# Substitutions in a minibinder against a DUF5615 domain-containing protein

The target, a DUF5615 domain-containing protein from Actinomycetota: MKLLVDEALQDAVAHRLTTAGHDTTHVRILGLAGHTDDEVMALAISDSRVLVTTDTDFGTILALTGAAGPSVVLLRGIGDSVDERVDALLDVLPRVEYELSEGAVVVIEPDRYRMRYLPIDDA

The starting minibinder, 93 residues long: RPATQSDVKRLLSENLEDAVEAGLEFVRSNGPVDAIVFRGVFDGVPVTIEFEFRRISPDVITITARFLGRERAATLRNPTREDIEDTVRRLIN

Co-folded model of the target and the binder:
């Protein structure tokens, strides 16, 4: 999959995902460190990448705007180490690759994950 | 040992509120499909339950449970919280 790793996660996470066969980059490599959430989302869309983050703000933005993309993978309650984050991602990503290609939000927690197709319309 | 029905019931009991809340959120939304997957390990044996929520019409949803290589489903019209809870328990039973 084509992935964009957010500033909240280590560069090493993007490297490990690349080693595992995903086309992965990091916002810092692209010179986007310190950019707004909207700018990061726009790049994910223009580059056809699934955004990988720990920041719940991206899910909130998708819900409030009713947007159909980008797809987002949110790690919640996962430990902060590179190993913990990579292990969670490599376990779940193969299970949701189709849904992420169609436009979805996936929330990964230690003992569960949830998938919701975009757009999110809770009203 | 292989995972058992008792392991599945235990996993559901530990996650029941979250399964029901996922179903309620789906009912209150307009999306075509949501899913939630729970994972546990009992006596070194991994167990999973997947619940898929699928919209058939504005008033009608299907809940599908997948566990122990089985798939069971039920169709609900305008379900309440209690209807969702009773259904997820029954599908696992």
């Amino acid at each position: 999959m084509k992935l964009l790793v957010d500033e909240a996660l280590q560069d090493a996470v993007a490297h490990r995902l690349t080693t595992a066969g995903h086309d992965t980059t990091h916002v810092r490599i692209l010179g986007l460190a310190g950019h707004t959430d909207d700018e990061v989302m726009a790049l994910a869309i223009s580059d056809s990448r699934v955004l990988v983050t720990t920041d719940t703000d991206f899910g909130t933005i998708l819900a409030l705007t009713g947007a159909a993309g980008p797809s987002v993978v949110l790690l919640r309650g996962i430990g902060d180490s590179v190993d913990e984050r990579v292990d969670a991602l490599l376990d779940v990503l193969p299970r949701v690759e189709y849904e992420l290609s169609e436009g979805a939000v996936v929330v990964i927690e230690p003992d569960r994950y949830r998938m919701r197709y975009l757009p999110i319309d809770d009203a | 040992r292989p995972a058992t029905q008792s392991d599945v019931k235990r996993l559901l009991s530990e996650n029941l509120e979250d399964a029901v809340e996922a179903g309620l959120e789906f009912v209150r939304s307009n999306g075509p499909v949501d899913a939630i997957v729970f994972r546990g390990v009992f006596d070194g044996v991994p167990v999973t339950i997947e619940f898929e929520f699928r919209r058939i019409s504005p008033d009608v949803i299907t809940i599908t449970a997948r566990f122990l290589g089985r798939e069971r489903a039920a169709t609900l019209r305008n379900p309440t919280r209690e209807d969702i809870e009773d259904t997820v328990r029954r599908l696992i039973n």

The binder's first strand pairs with a target strand, with backbone hydrogen bonds running from target Asp111 to Met115. Acidic side chains on the binder's first helix and first strand meet target Arg112, Arg114 and Arg116. At one end of the pairing, binder Arg39 reaches a target helix; at the other, binder Asn30 holds target Asp121.

All structures and outcomes here are computed, not measured. Each candidate carries substitutions in the binder and is compared with the template, the best design so far.

## Glutamate at 18, threonine at 39

With glutamate in place of Asp18 and threonine in place of Arg39, the candidate comes out behind in the prediction. Glu18, on the first helix, keeps the salt bridge to target Arg112. Thr39, on the strand, gains a hydrogen bond to the backbone of target Asp111 but loses the salt bridge to Asp91. That may be a poor trade, though either substitution could be responsible.

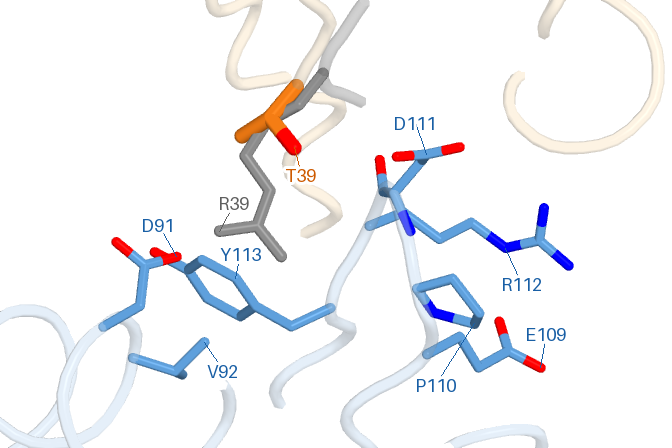
Threonine in place of Arg39 near target Asp91 and Asp111, with the old side chain gray, the new one orange and target residues blue. Each close-up shows one of several predicted models, with close polar atoms joined by dashes; a bond that most other predictions lack is treated as absent in the text.

## Phenylalanine at 39, glutamate at 86

Phenylalanine in place of Arg39, together with glutamate in place of Asp86, comes out ahead in the prediction. The Asp91 salt bridge goes again, as does the like charge beside target Arg95, but now a ring rests against target Arg95, Asp111, Arg112 and Tyr113. Position 86, on the second helix, makes no lasting contact, so this packing is the likelier explanation. Both substitutions enter the template.

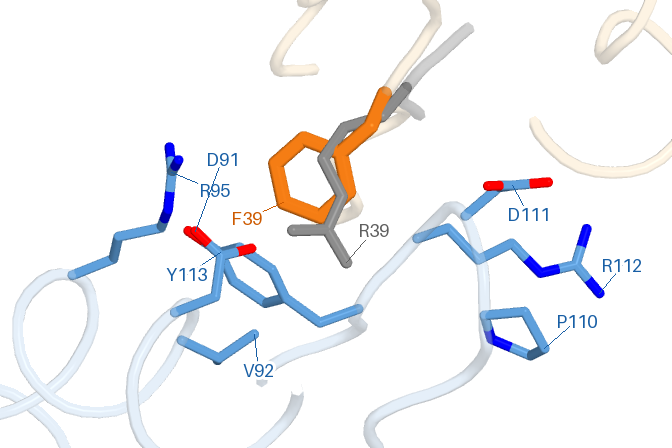
Phenylalanine in place of Arg39, with target Arg95, Asp111, Arg112 and Tyr113.

## Isoleucine at 22, aspartate at 30

The candidate with isoleucine in place of Ala22 and aspartate in place of Asn30 comes out far behind in the prediction, with no reliable binding pose. Isoleucine might crowd the helix near target Arg114, while aspartate in the loop might repel target Asp121. Neither idea can be checked without a pose.

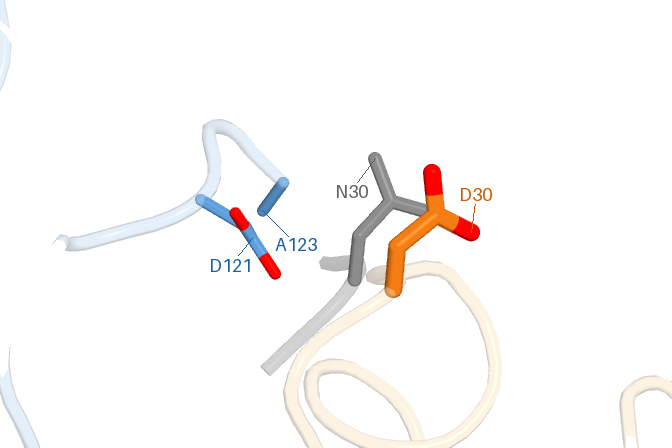
Aspartate in place of Asn30, with target Asp121 and Ala123.

## Arginine at 41

Arginine in place of Val41, on its own, comes out ahead in the prediction. Neither side chain at this strand position touches the target consistently, so the contacts do not explain the gain. Arg41 is carried forward.

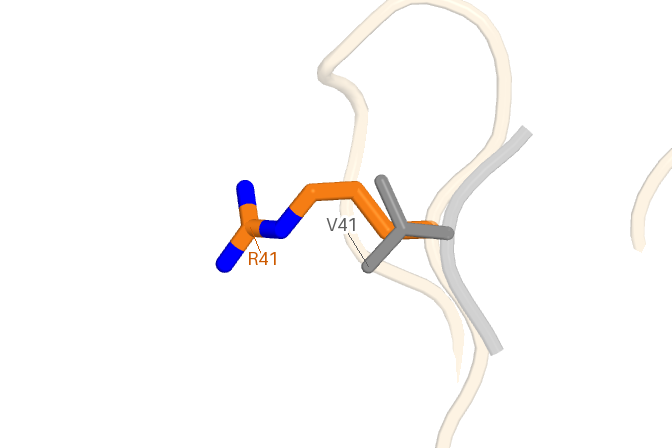
Arginine in place of Val41, with no target residue near enough to draw.

## Tryptophan at 26, histidine at 31

Tryptophan in place of Phe26 and histidine in place of Gly31 come out far behind in the prediction. Trp26 grazes target Arg114, and His31 hydrogen-bonds to target Arg116 and lies against it and Ile120. However, binder Asn30 loses its backbone hydrogen bond to target Asp121. Glycine allows backbone shapes that other residues resist, so replacing it may distort the loop, as might a larger ring on the helix.

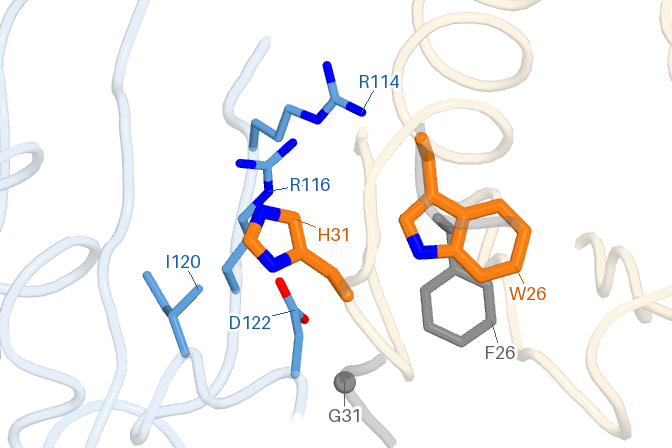
Tryptophan in place of Phe26 and histidine in place of Gly31, with target Arg114, Arg116 and Ile120.

## Leucine at 26, valine at 36

With leucine in place of Phe26 and valine in place of Ile36, the candidate comes out far behind in the prediction and cannot be placed confidently. In the template, Phe26 has no regular target contact and Ile36 only brushes target Tyr113 and Arg114. Shrinking both may loosen the binder's own packing between helix and strand.

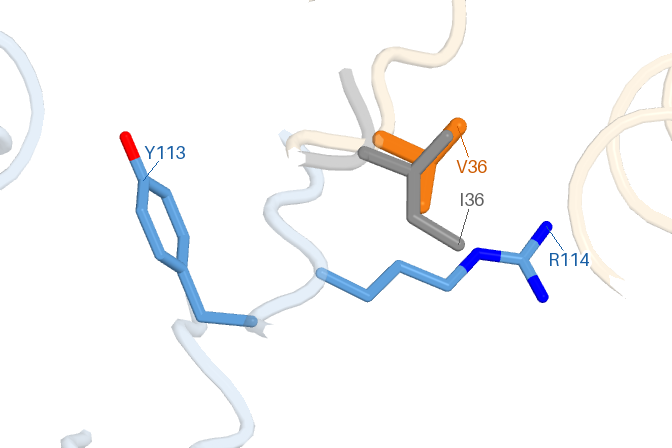
Valine in place of Ile36, with target Tyr113 and Arg114.

## Methionine at 28, glutamine at 39

Methionine in place of Arg28, paired with glutamine in place of Phe39, comes out far behind in the prediction. The helix loses only a glancing contact with target Ala123. Gln39 hydrogen-bonds to target Asp91 but gives up the ring's packing against Val92, Arg95, Arg112 and Tyr113. As with threonine, a polar contact here seems a weak substitute for nonpolar surface.

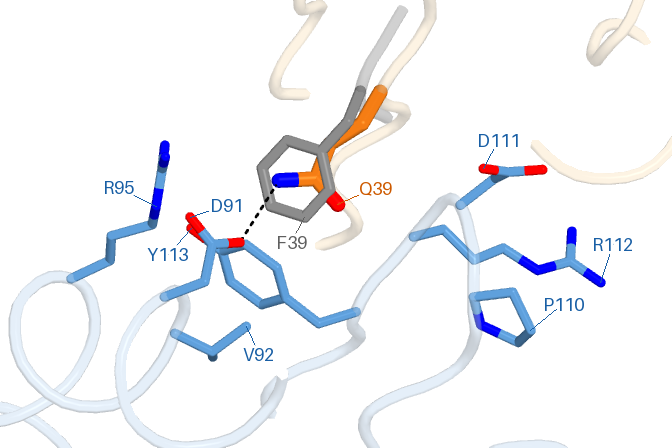
Glutamine in place of Phe39, with target Asp91, Val92, Arg95 and Tyr113.

## Histidine at 30, glutamine at 37

The candidate bearing histidine in place of Asn30 and glutamine in place of Val37 comes out far behind in the prediction, and its position on the target is uncertain. Both original residues make backbone hydrogen bonds and side-by-side contacts, Asn30 with target Asp121 and Val37 with target Tyr113. Valine's branched side chain favors strands, so glutamine may undermine the pairing, though the loop change could matter as much.

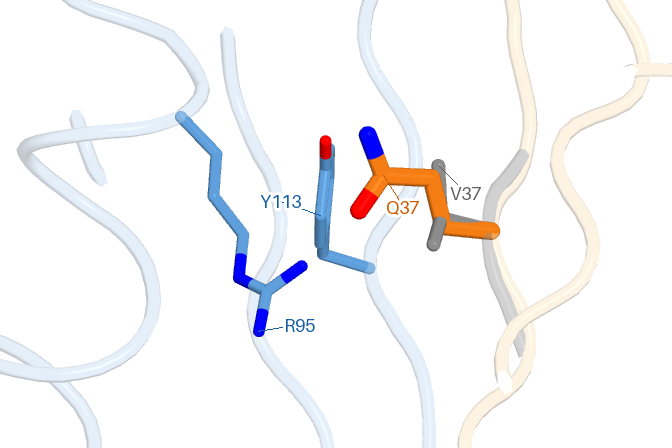
Glutamine in place of Val37, laid onto the template's pose, with target Arg95 and Tyr113.

## Isoleucine at 33, tyrosine at 39

Isoleucine in place of Val33 and tyrosine in place of Phe39 come out behind in the prediction. Ile33 still rests on target Tyr117 and adds a backbone hydrogen bond to it. Tyr39 keeps contact with target Asp111, Arg112 and Tyr113 but leaves Val92 and Arg95. Its hydroxyl may fit poorly beside the target helix, although the pair cannot be separated.

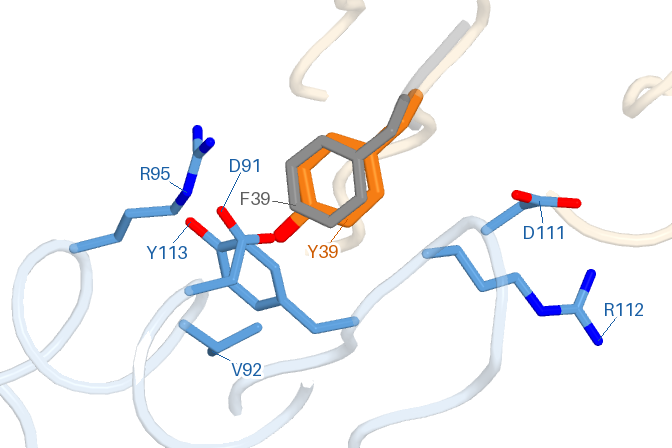
Tyrosine in place of Phe39, with target Val92, Arg95 and Tyr113.

## Glutamine at 34

Glutamine in place of Asp34 comes out far behind in the prediction. The new side chain still lies against target Arg116, but a neutral amide cannot make aspartate's salt bridges to Arg114 and Arg116. Because this substitution stands alone, it is good evidence for aspartate at this strand position, probably because of its charge.

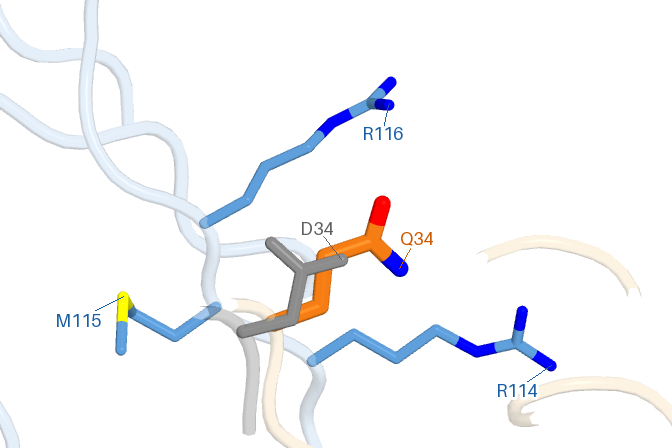
Glutamine in place of Asp34, with target Arg114 and Arg116.

## Glutamate at 22, valine at 38

With glutamate in place of Ala22 and valine in place of Phe38, the candidate comes out far behind in the prediction. Where alanine scarcely reached target Arg114, Glu22 forms salt bridges to Arg114 and Arg116, and binder Glu25 switches from Arg114 to Arg116. Val38 still touches target Arg112. The contacts give no clear cause; rearranged charges or the missing ring could each be costly.

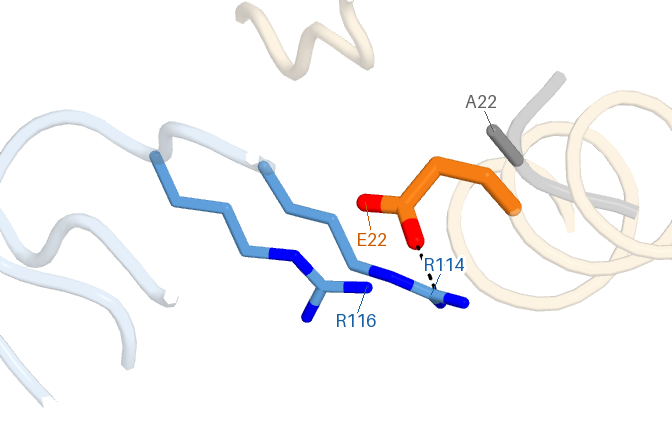
Glutamate in place of Ala22, with target Arg114 and Arg116.

## Lysine at 35, leucine at 39

Lysine in place of Ala35, combined with leucine in place of Phe39, comes out ahead in the prediction. Lys35 keeps the backbone hydrogen bond to target Met115, adds packing against it, and reaches target Glu99 with a salt bridge. Leu39 stays nonpolar but covers less, touching only target Asp111 and Arg112. Lysine's new contacts plausibly drive the gain, though neither change is tested alone. The template takes both.

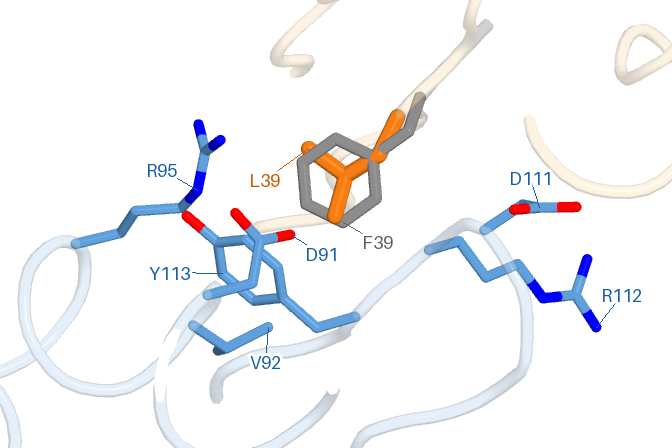
Leucine in place of Phe39, with target Arg95, Asp111, Arg112 and Tyr113.

## Glutamine at 25, lysine at 31

Glutamine in place of Glu25 and lysine in place of Gly31 come out far behind in the prediction, yielding no dependable pose. Glutamine lacks the charge behind the helix's salt bridge to target Arg114, and lysine removes the flexible glycine near target Asp121. Either loss might suffice.

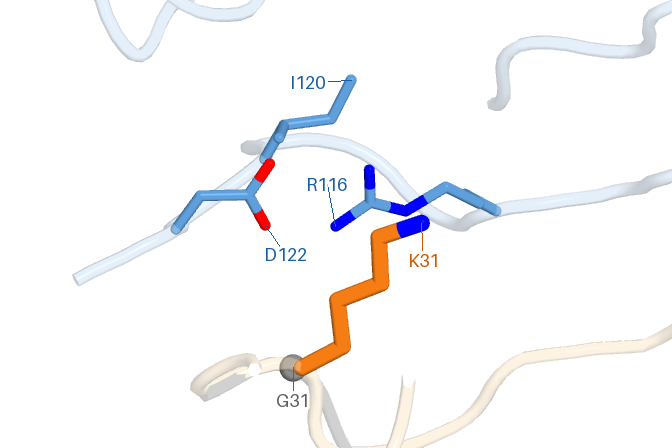
Lysine in place of Gly31, laid onto the template's pose, with target Arg116, Ile120 and Asp122.

## Asparagine at 34, leucine at 35

The candidate with asparagine in place of Asp34 and leucine in place of Lys35 comes out behind in the prediction. Packing against target Arg116 and Met115 survives, as does the backbone bond to Met115, but the salt bridges to Arg116 and Glu99 disappear. Asparagine is nearly aspartate's shape, which again suggests that charge matters along this stretch.

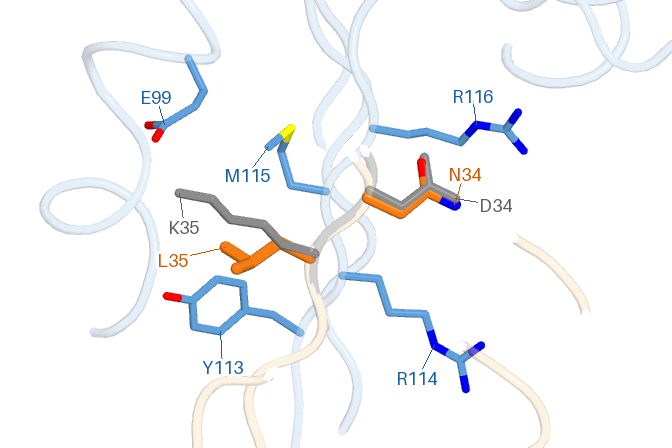
Asparagine in place of Asp34 and leucine in place of Lys35, with target Glu99, Met115 and Arg116.

## Isoleucine at 25, glutamate at 34

Isoleucine in place of Glu25, alongside glutamate in place of Asp34, comes out far behind in the prediction, and no convincing complex emerges. Isoleucine cannot form the salt bridge to target Arg114. Glu34 keeps the charge that meets target Arg116 but holds it farther from the backbone. The lost charge seems the likelier cause, though length may count too.

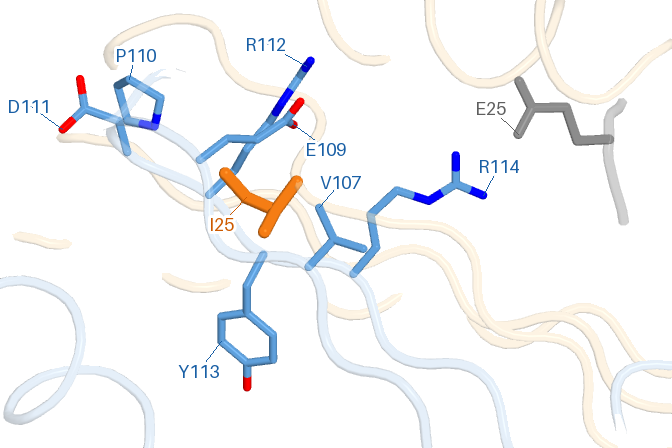
Isoleucine in place of Glu25, laid onto the template's pose, with target Arg112, Tyr113 and Arg114.

## Valine at 18, serine at 38

With valine in place of Asp18 and serine in place of Phe38, the candidate comes out far behind in the prediction and has no trustworthy pose. In the template both residues press against target Arg112, and Asp18 also pairs with its charge. Small, polar serine may strip away both that packing and support for the binder's fold.

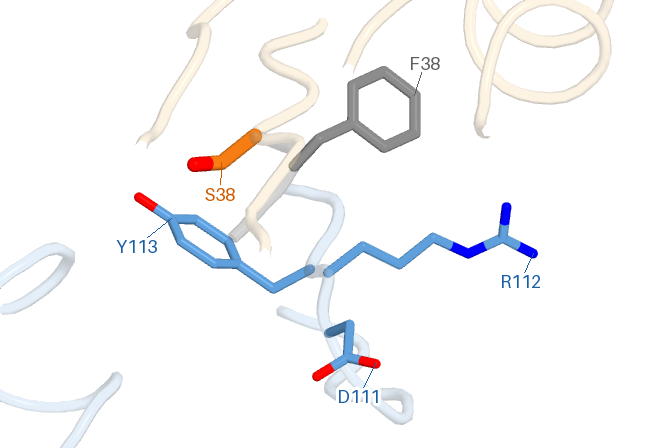
Serine in place of Phe38, laid onto the template's pose, with target Asp111, Arg112 and Tyr113.

## Tyrosine at 25, leucine at 35

Tyrosine in place of Glu25 and leucine in place of Lys35 come out far behind in the prediction. The binder shifts: Tyr25 just skims target Tyr113, Leu35 loses steady contact, and binder Asn30 no longer bonds to the backbone of target Asp121. The salt bridges to Arg114 and Glu99 are gone. Leu35 stayed against target Met115 in the earlier candidate, which points toward position 25 as the source of the shift.

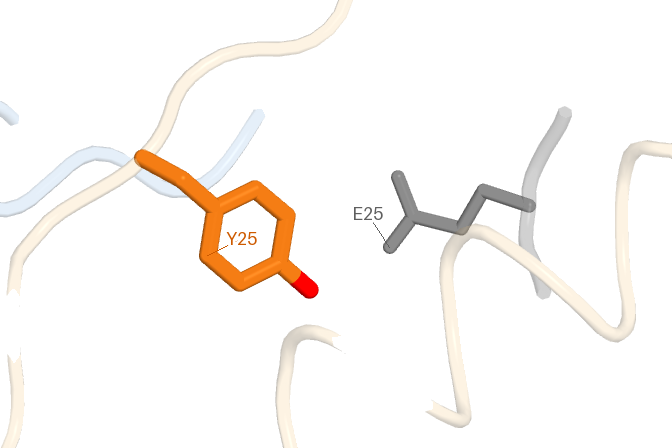
Tyrosine in place of Glu25, with the template laid onto the new pose and no target residue near enough to draw.

## Arginine at 18

Arginine in place of Asp18 comes out about level in the prediction, and the template stays. Arg18 still lies against target Arg112, but the salt bridge becomes a meeting of like charges, and binder Leu39 loses contact with Arg112. This bridge therefore seems dispensable, which casts more suspicion on Thr39 and Ser38 in the earlier pairs.

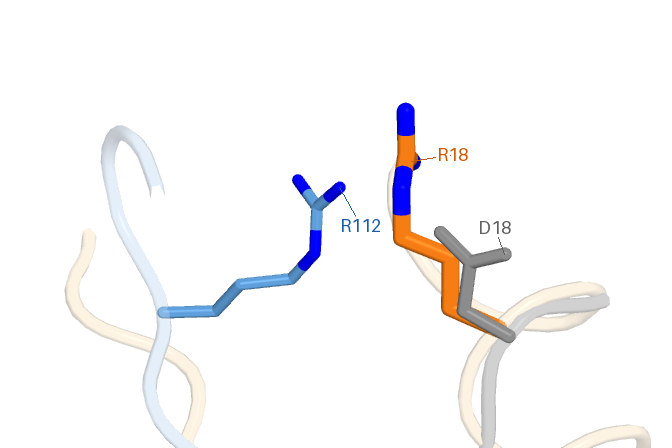
Arginine in place of Asp18, with target Arg112.

## The final design and what the target favors

The best design overall: RPATQSDVKRLLSENLEDAVEAGLEFVRSNGPVDKIVFLGRFDGVPVTIEFEFRRISPDVITITARFLGRERAATLRNPTREDIEETVRRLIN

It carries lysine in place of Ala35, leucine in place of Arg39, arginine in place of Val41 and glutamate in place of Asp86. It comes out far ahead of the start in the prediction, with a confidently modelled interface.

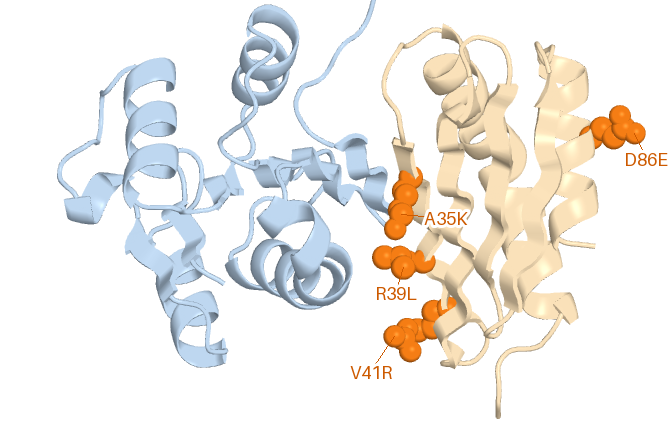
The final complex, with the target pale blue, the binder pale orange and side chains that differ from the start as orange spheres.

The predictions favor a paired strand, with binder positions 35, 37 and 39 bonded to the backbone of target Met115, Tyr113 and Asp111, and loop residue Asn30 bonded to Asp121. Around it they favor complementary charges: binder Asp34 for target Arg116, Glu25 for Arg114, and Lys35 for Glu99. Only Asp34 is supported by a lone substitution. The charge at binder position 18 matters little, while Arg41 helps for reasons the interface does not show.

For packing, the predictions favor leucine or phenylalanine at binder position 39, and they keep Val33 against target Tyr117, Ile36 against Arg114, Val37 against Tyr113 and Phe38 against Arg112. Judging mostly from paired changes, they disfavor neutralizing binder Glu25 or Asp34, putting threonine, glutamine or tyrosine at 39, enlarging Ala22, shrinking Phe38, and replacing Phe26, Asn30 or Gly31.